Scientist: What is the target, and what does it do?

Colleague: It is a cytosine/adenosine deaminase from the bacterium Photorhabdus temperata, one of a family of enzymes that remove amino groups from nucleobases and related molecules. The sequence here may be only one domain of the protein.

Scientist: Here is the chain.
Target sequence: MKNPKHPFGAVIVNRNNGEILSRGVNTGRNNPILHGEIQAINHYITQYGNQGWENVALYTTGEPCSMCMSALVWIGIREVIWATSISVIRNSGIRQIDISAHEIAERASSFYNPITLVGGILANETDKLFLERKRGN

Colleague: The site combines strands, loops and a helix. The strand residues include G9 to V11, Y59, T60, I81 and T116 to G119. The loop from G120 to L122 leads into a helix carrying N124, E125, K128 and L129. So there are greasy patches, exposed backbone and a few charges.

Scientist: And the binder is a 63-residue minibinder.
Starting design: MDLYLELMLRYYRRALRSGLSEEEAREAVSEAFESARRYPDEGEDGILEAFAREFERVLRRFR

The two are predicted to dock like this:
């Protein structure tokens, strides 16, 4: 029986055509700061350099934590879309710093004004993936 | 997990390009998936086909 792996995943895509430009999955056991979002950013920069952020979007299964959202703020990505909220991730048994991606963006609003910062896309399904992970023995 | 990212990428973007607001697009994708889930469990390929069909139906209601 396959166990669900980490349900976190992120992709950076071309905003215009949806082409996936980089991927990241959470490898926190090996490096606790390499969340899916951070890996996607790192892979993007390796391939394309620190440029073009206005032309891309990040899609991710879990609301970016304060570390990841701050990283997204610093690179200036203008579109971030997620499914499951931090609140649900916390309730599934995964430690989370209890501050929303929106609050992080708001606190950076003097220089960061994203076009899209939305969550809840397919959350009724992805929430189950986080909760199913919790049901391990 | 690629299934959910694929659905978000493909259909959320399509809803926005069809003129729906961000809120309407989120609701359309969620409703289509909920409707598709009521069909027989045929794995990922089956759910993708059902979703495509249900998404078209839902999208028409926002027009």
């Amino acid at each position: 029986m396959k166990n669900p792996k980490h349900p976190f995943g992120a992709v950076i895509v071309n905003r215009n055509n949806g082409e996936i430009l980089s991927r990241g999955v959470n490898t926190g056991r090996n490096n606790p700061i390499l969340h899916g979002e951070i890996q996607a950013i790192n892979h993007y920069i390796t391939q394309y350099g620190n440029q073009g952020w206005e032309n891309v979007a990040l899609y991710t299964t879990g609301e970016p934590c304060s570390m990841c959202m701050s990283a997204l703020v610093w690179i200036g990505i203008r579109e971030v879309i997620w499914a499951t909220s931090i609140s649900v991730i916390r309730n599934s048994g995964i430690r989370q710093i209890d501050i929303s991606a929106h609050e992080i963006a708001e606190r950076a609003s003097s220089f960061y004004n994203p076009i899209t910062l939305v969550g809840g896309i397919l959350a009724n399904e992805t929430d189950k993936l986080f909760l199913e992970r919790k049901r391990g023995n | 997990m690629d299934l959910y990212l694929e659905l978000m990428l493909r259909y959320y973007r399509r809803a926005l390009r069809s003129g729906l607001s961000e809120e309407e697009a989120r609701e359309a994708v969620s409703e289509a998936f909920e409707s598709a889930r009521r069909y027989p469990d045929e794995g990922e390929d089956g759910i993708l086909e059902a979703f495509a069909r249900e998404f078209e139906r839902v999208l028409r209601r926002f027009r």

Colleague: Two of its helices face the target. On helix 1, Y4, L5, M8, L9 and Y12 supply most of the greasy contacts; on helix 2, E22, R26, V29, F33, E34 and R37 run along the strand end, the loop and the target's helix. Every structure and every verdict on binding here comes from a structure prediction model's scoring of the interface, not from a lab experiment.

Scientist: Start on helix 2 with R26->E. What does R26 touch?

Colleague: It lies against the target's G120 and I121. The variant is predicted to impair binding, so the starting design stays the best design so far. The model can't place E26 at the site with confidence, so there are no new contacts to read. The likely problem is the reversed charge, which puts an acid where a long basic side chain was.

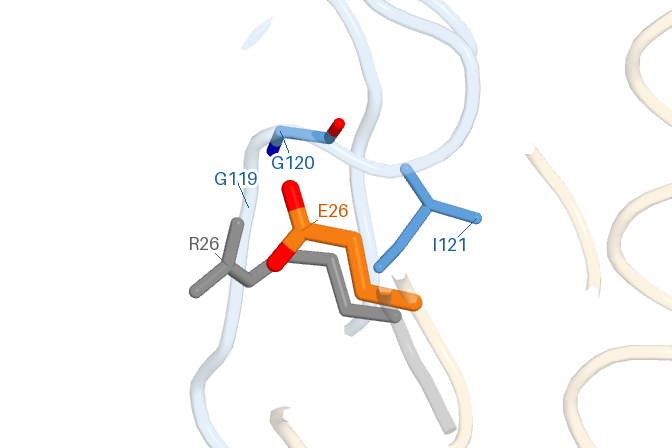
Close-up of R26->E, with the old side chain in gray, the new one in orange and the target's G119, G120 and I121 in blue. Each close-up shows one of several predicted models, with close polar atoms joined by dashes; only those that persist from model to model count as bonds in the text.

Scientist: What about R26->T at the same spot, again replacing the arginine that rests on G120 and I121?

Colleague: This substitution is predicted to be harmless, no better and no worse, and it is not carried forward. The pose is again uncertain. Threonine is short but neutral and polar, which may be why it is tolerated where the acid is not.

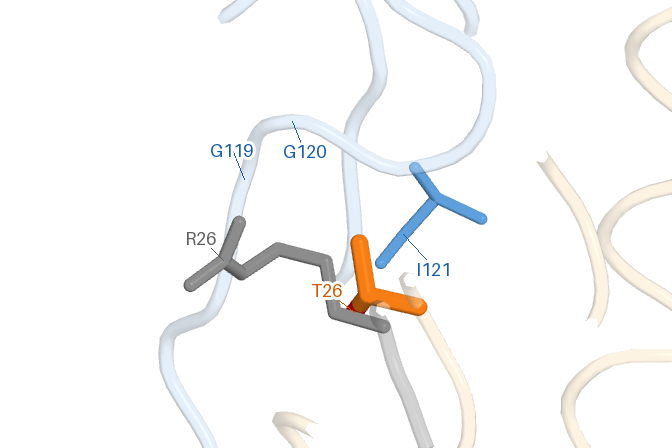
R26->T beside the target's G119, G120 and I121.

Scientist: Over to helix 1, then. Y12 packs on the target's I81 and I121. What does Y12->L do?

Colleague: By the model, it is less likely to bind than the best design so far, which stays unchanged. No trustworthy pose comes with it. Leucine is greasy too, so the loss probably reflects the missing aromatic ring rather than any loss of greasy character.

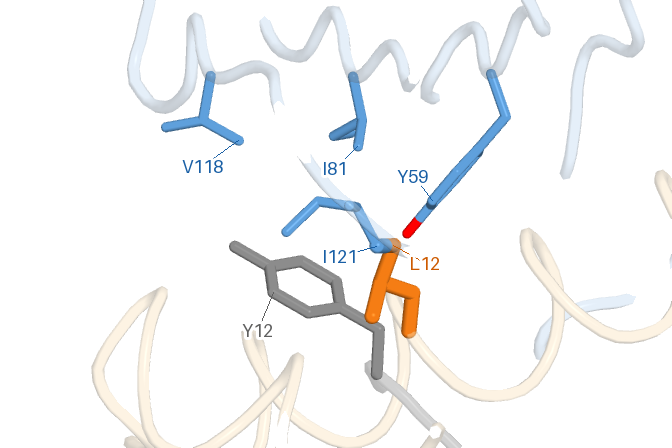
Y12->L facing the target's Y59, I81, V118 and I121.

Scientist: R37 sits further along helix 2. It packs on the target's E125 and forms a salt bridge with it, though K128, of like charge, is close by. How does R37->W fare?

Colleague: It is expected to be a weaker binder, and R37 is kept. The model isn't sure where the tryptophan goes. A likely reason is that a bulky, mostly greasy ring can't replace a charged partner for E125.

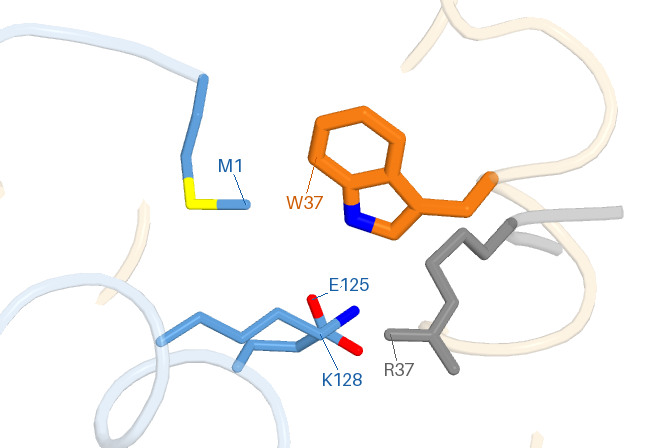
R37->W near the target's M1, E125 and K128.

Scientist: L5 is on helix 1, against the target's G9, Y59, T60 and T61. Consider L5->N.

Colleague: That variant is inferior by the score, so L5 stays. Its pose is too uncertain to list contacts. Asparagine is polar, and it probably pays a price for being buried where leucine was packing.

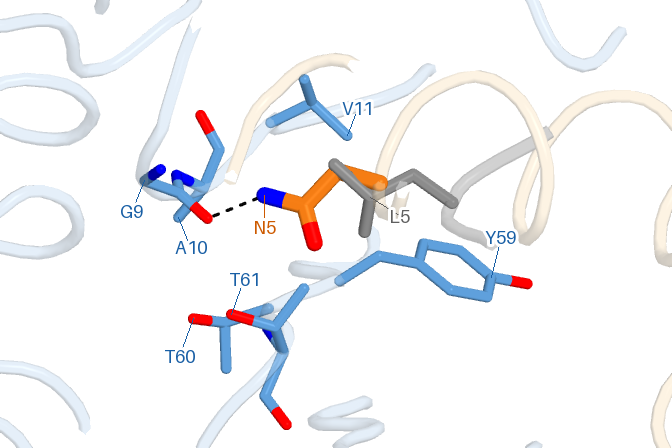
L5->N among the target's G9, A10, V11, Y59, T60 and T61.

Scientist: Next is E34->L on helix 2. What does the glutamate do?

Colleague: It makes a hydrogen bond to the target's N124. Replacing it is predicted to be harmful, and the best design so far doesn't change. The variant has no reliable pose of its own. Leucine can't hydrogen-bond through its side chain, so losing that polar link is the plausible cause.

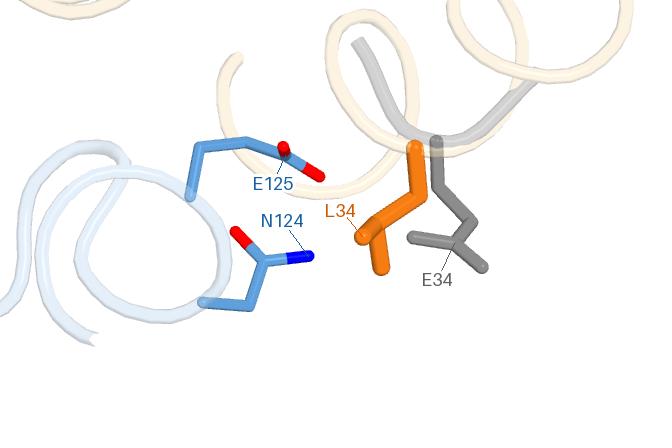
E34->L, laid onto the earlier design's pose, with the target's N124 and E125.

Scientist: Y4, near the start of helix 1, packs on the target's E125, T126 and L129. What of Y4->R?

Colleague: The model rates it less likely to bind, and the tyrosine remains. Again the binding pose isn't settled. Arginine might have been drawn to E125, but it has no aromatic ring, and that may be what this spot misses.

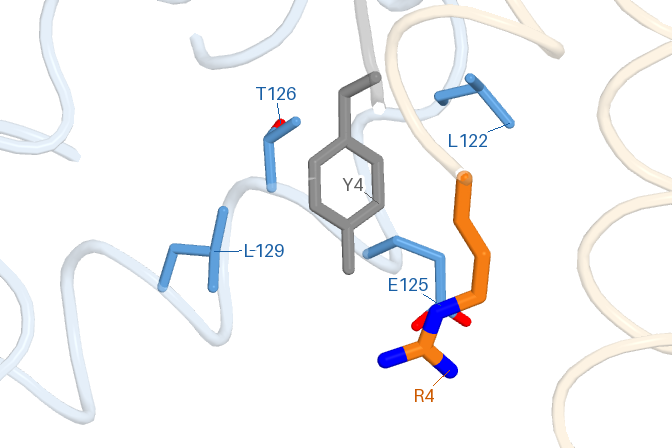
Y4->R, laid onto the earlier design's pose, with the target's L122, E125, T126 and L129.

Scientist: Back to position 12 with Y12->F. The tyrosine still packs on I81 and I121.

Colleague: This one is predicted to improve binding, and it becomes the best design so far. F12 keeps both contacts and adds the target's V118. Elsewhere, the binder's R26 gains a hydrogen bond to the backbone of G119. Phenylalanine keeps the ring and drops the hydroxyl, which probably suits these greasy neighbors. Taken with the leucine result, this suggests that the ring matters and the hydroxyl does not.

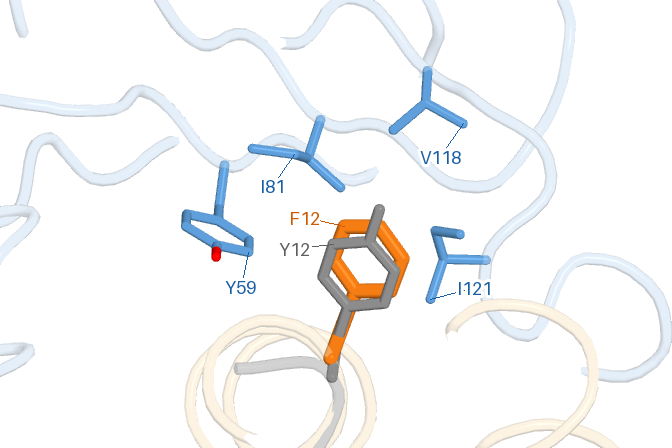
Y12->F against the target's Y59, I81, V118 and I121.

Scientist: With F12 in place, try E34->D. What is E34 near now?

Colleague: In this model it is close to the target's E125, which has the same charge, and the hydrogen bond to N124 isn't seen. The substitution is predicted to make no real difference, so E34 stays. D34 is still close to E125. The acid is kept and only shortened, which fits a neutral result.

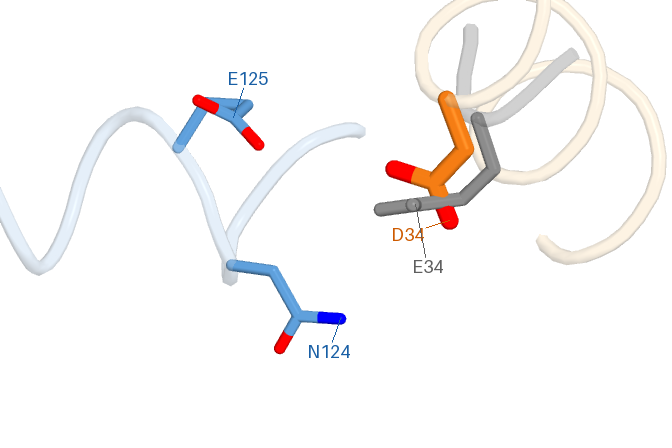
E34->D beside the target's N124 and E125.

Scientist: S30 is in the middle of helix 2 and makes only slight contact with the target's N124. What does S30->N change?

Colleague: A great deal: it is predicted to improve binding by a wide margin, and it is carried forward. The side chain of N30 hydrogen-bonds to the backbone of the target's G120 and L122. Other contacts appear too: R13 reaches the backbone of R15, R17 reaches the backbone of N16, and E22 now packs on T116. The likely reason is that asparagine is longer than serine and can satisfy exposed backbone in the loop, though the contacts gained elsewhere may contribute.

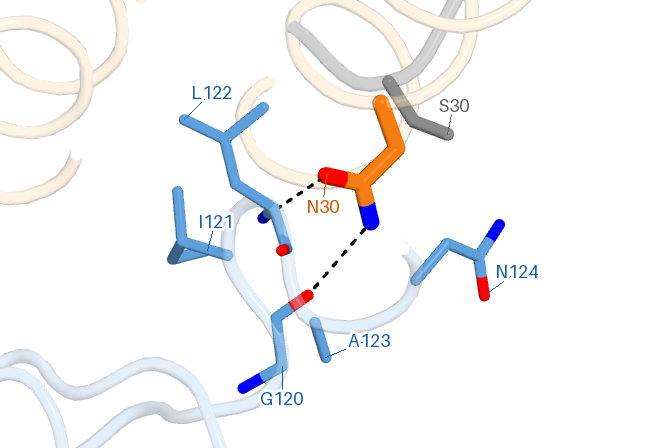
S30->N by the target's G120, I121, L122, A123 and N124.

Scientist: R26 now has its hydrogen bond to the backbone of G119 as well as its packing on G120 and I121. What happens with R26->F?

Colleague: It is much less likely to bind, by the model, and R26 is retained. There is no dependable pose to compare. Phenylalanine is bulky and can't make the arginine's hydrogen bond, which may explain the large drop. Threonine at this position was neutral, but that was tested before the G119 bond appeared.

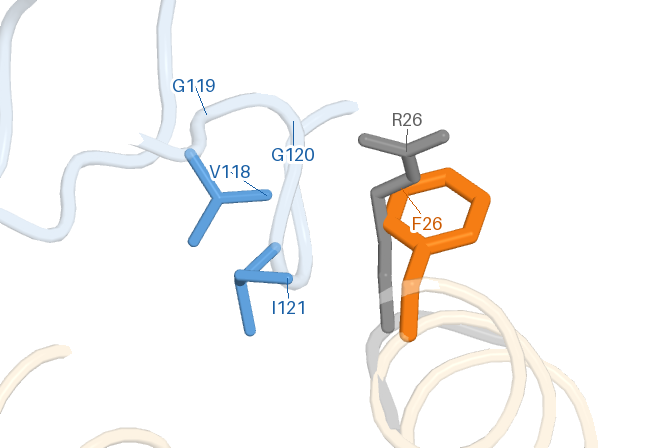
R26->F with the target's V118, G119, G120 and I121.

Scientist: E22, early in helix 2, hydrogen-bonds to the target's T116 and packs on T116 and V118. What about E22->D?

Colleague: The aspartate version is superior by the score and becomes the best design so far. Its listed contacts are the same as before: the hydrogen bond to T116, and packing on T116 and V118. They don't explain the gain. The shorter acid may simply fit better, but that is a guess.

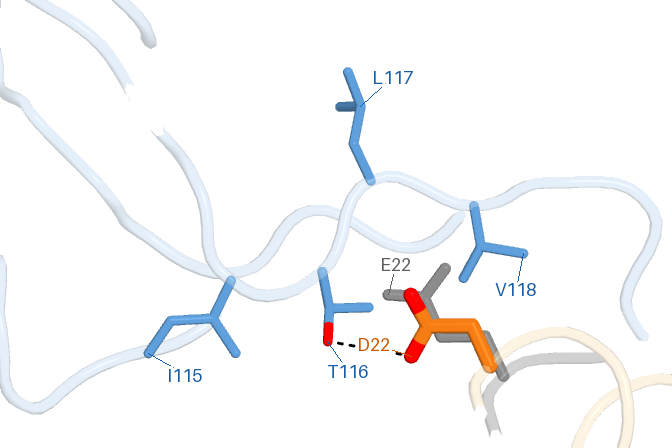
E22->D near the target's I115, T116, L117 and V118.

Scientist: F33 packs on the target's L122 and E125 from helix 2. Does F33->Y matter?

Colleague: The model sees no meaningful change, and F33 stays. Y33 touches the same two residues, while M8, over on helix 1, loses its contact with the target's A83. The ring is preserved, so a neutral result is reasonable, and the added hydroxyl finds no listed partner.

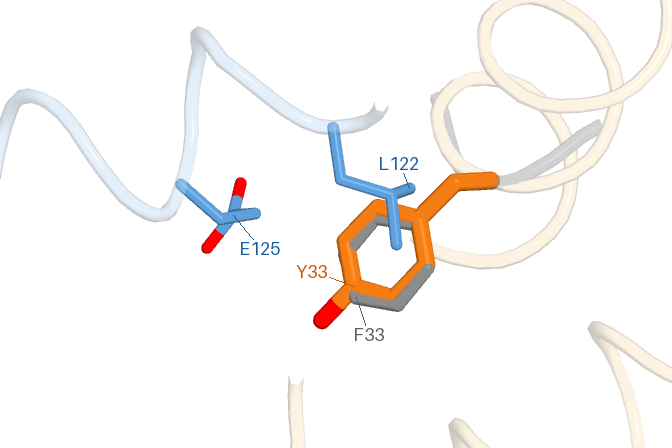
F33->Y next to the target's L122 and E125.

Scientist: R13 on helix 1 hydrogen-bonds to the backbone of the target's R15 and N16, and packs on N17 and G18. That looks like a lot to give up in R13->M.

Colleague: Even so, the variant is predicted to be harmless, about level with the best design so far, which is kept. M13 loses the hydrogen bonds but packs on R15, G18 and Y59. L5 shifts as well, picking up A10 and V11 while losing G9, and L7 loses L122. Methionine is long and flexible, so its greasy packing may make up for the lost polar contacts.

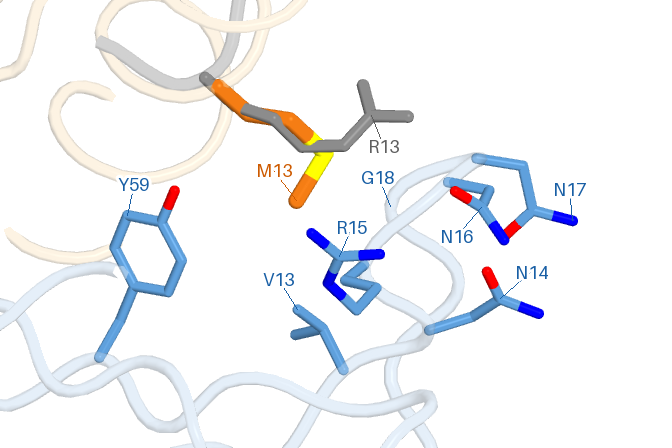
R13->M by the target's V13, N14, R15, N16, N17, G18 and Y59.

Scientist: Return to R37, which still has its salt bridge and packing with E125 and still sits close to K128. How does R37->Q compare?

Colleague: It is expected to bind about as well, so the arginine remains. Q37 forms a hydrogen bond to E125 in place of the salt bridge, and E34 is no longer listed as crowding E125. A polar link to E125 may be enough here without a full charge, which also fits the poor showing of tryptophan.

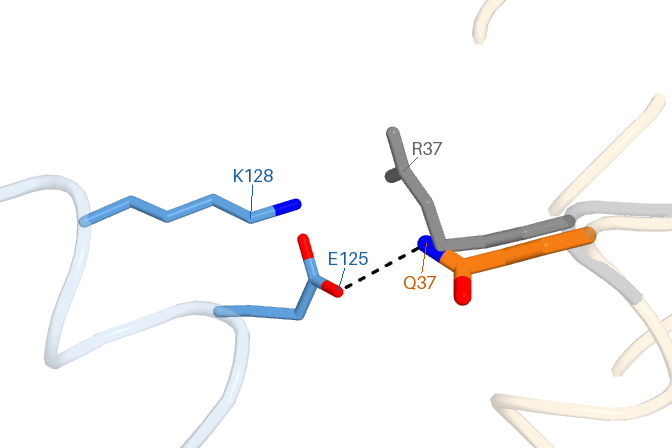
R37->Q with the target's E125 and K128.

Scientist: And Y4->F, where the tyrosine packs on E125, T126 and L129?

Colleague: The score barely separates the two, and Y4 is kept. F4 packs on the same three target residues. The ring stays and only the hydroxyl goes, so the hydroxyl seems to matter little at this position.

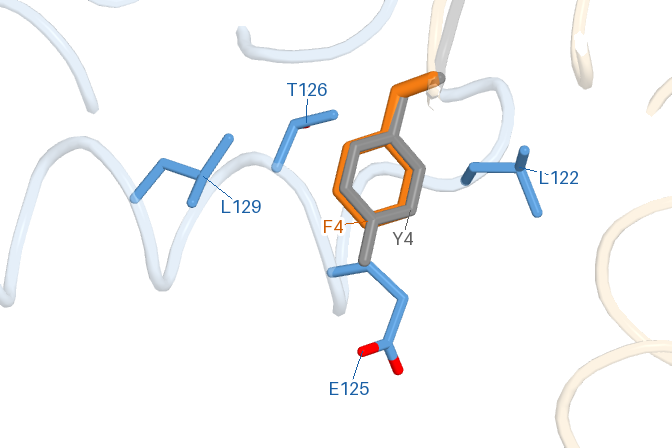
Y4->F against the target's L122, E125, T126 and L129.

Scientist: L9 is on helix 1, packed on the target's V13, I20 and Y59. L9->D puts a charge there.

Colleague: Surprisingly, it is predicted to be neither helpful nor harmful, and L9 stays. D9 packs on V13, G18 and Y59, giving up I20. Around it, the binder's D2 gains a salt bridge with the target's R23, L5 adds A10 and V11, and R13 loses its hydrogen bond to the backbone of R15. An acid is a poor match for greasy neighbors, so the new salt bridge may offset that cost, but the contacts don't settle it.

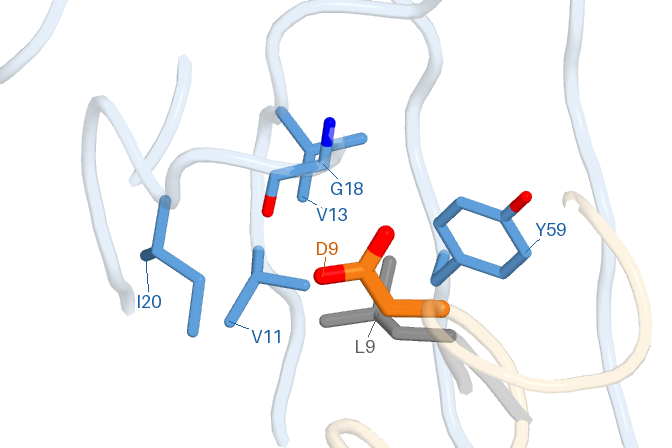
L9->D near the target's V11, V13, G18, I20 and Y59.

Scientist: So where does that leave the design?

Colleague: The overall best carries three substitutions, Y12->F, S30->N and E22->D. It is predicted to be a far stronger binder than the starting design, with a confidently modelled interface. Whether it binds in reality is unknown.
Final design: MDLYLELMLRYFRRALRSGLSDEEAREAVNEAFESARRYPDEGEDGILEAFAREFERVLRRFR

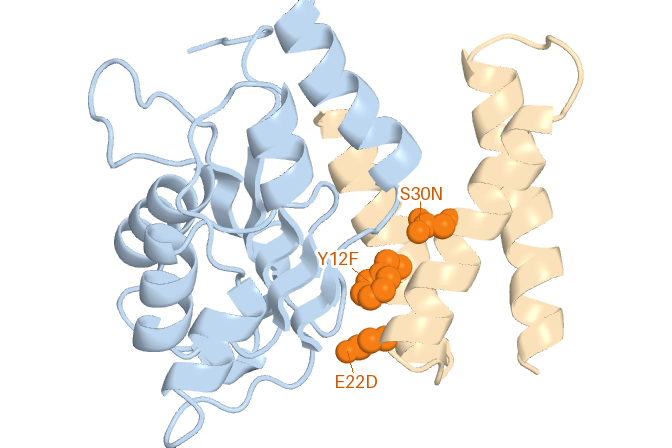
The whole final complex, with the target in pale blue, the binder in pale orange and the side chains that differ from the start as orange spheres.

Scientist: What does this target want from a binder, then?

Colleague: The predictions favor a greasy, partly aromatic face on helix 1. Position 12 wants an aromatic ring without a hydroxyl, against I81, V118 and I121; leucine falls short. Position 4 also favors a ring, with or without the hydroxyl, and arginine does poorly. Position 5 favors leucine over asparagine.

Scientist: And helix 2?

Colleague: It should meet the exposed backbone from G119 to L122 with polar side chains. Asparagine at 30 gives the largest predicted gain. Arginine at 26 is a sound choice: threonine was neutral in the starting design, but glutamate and especially phenylalanine are best avoided. Position 22 favors a short acid near T116, for reasons the contacts don't show.

Scientist: What about the end that meets the target's helix?

Colleague: Position 34 does well with either acid, but not with leucine. Position 37 accepts arginine or glutamine, both of which can pair with E125, but not tryptophan. At 33, either phenylalanine or tyrosine serves.

Scientist: Is there any freedom left?

Colleague: Positions 13 and 9 look forgiving, since methionine and aspartate there changed little. Neighboring contacts shifted in both cases, though, so each result belongs to the whole variant and not to one side chain alone.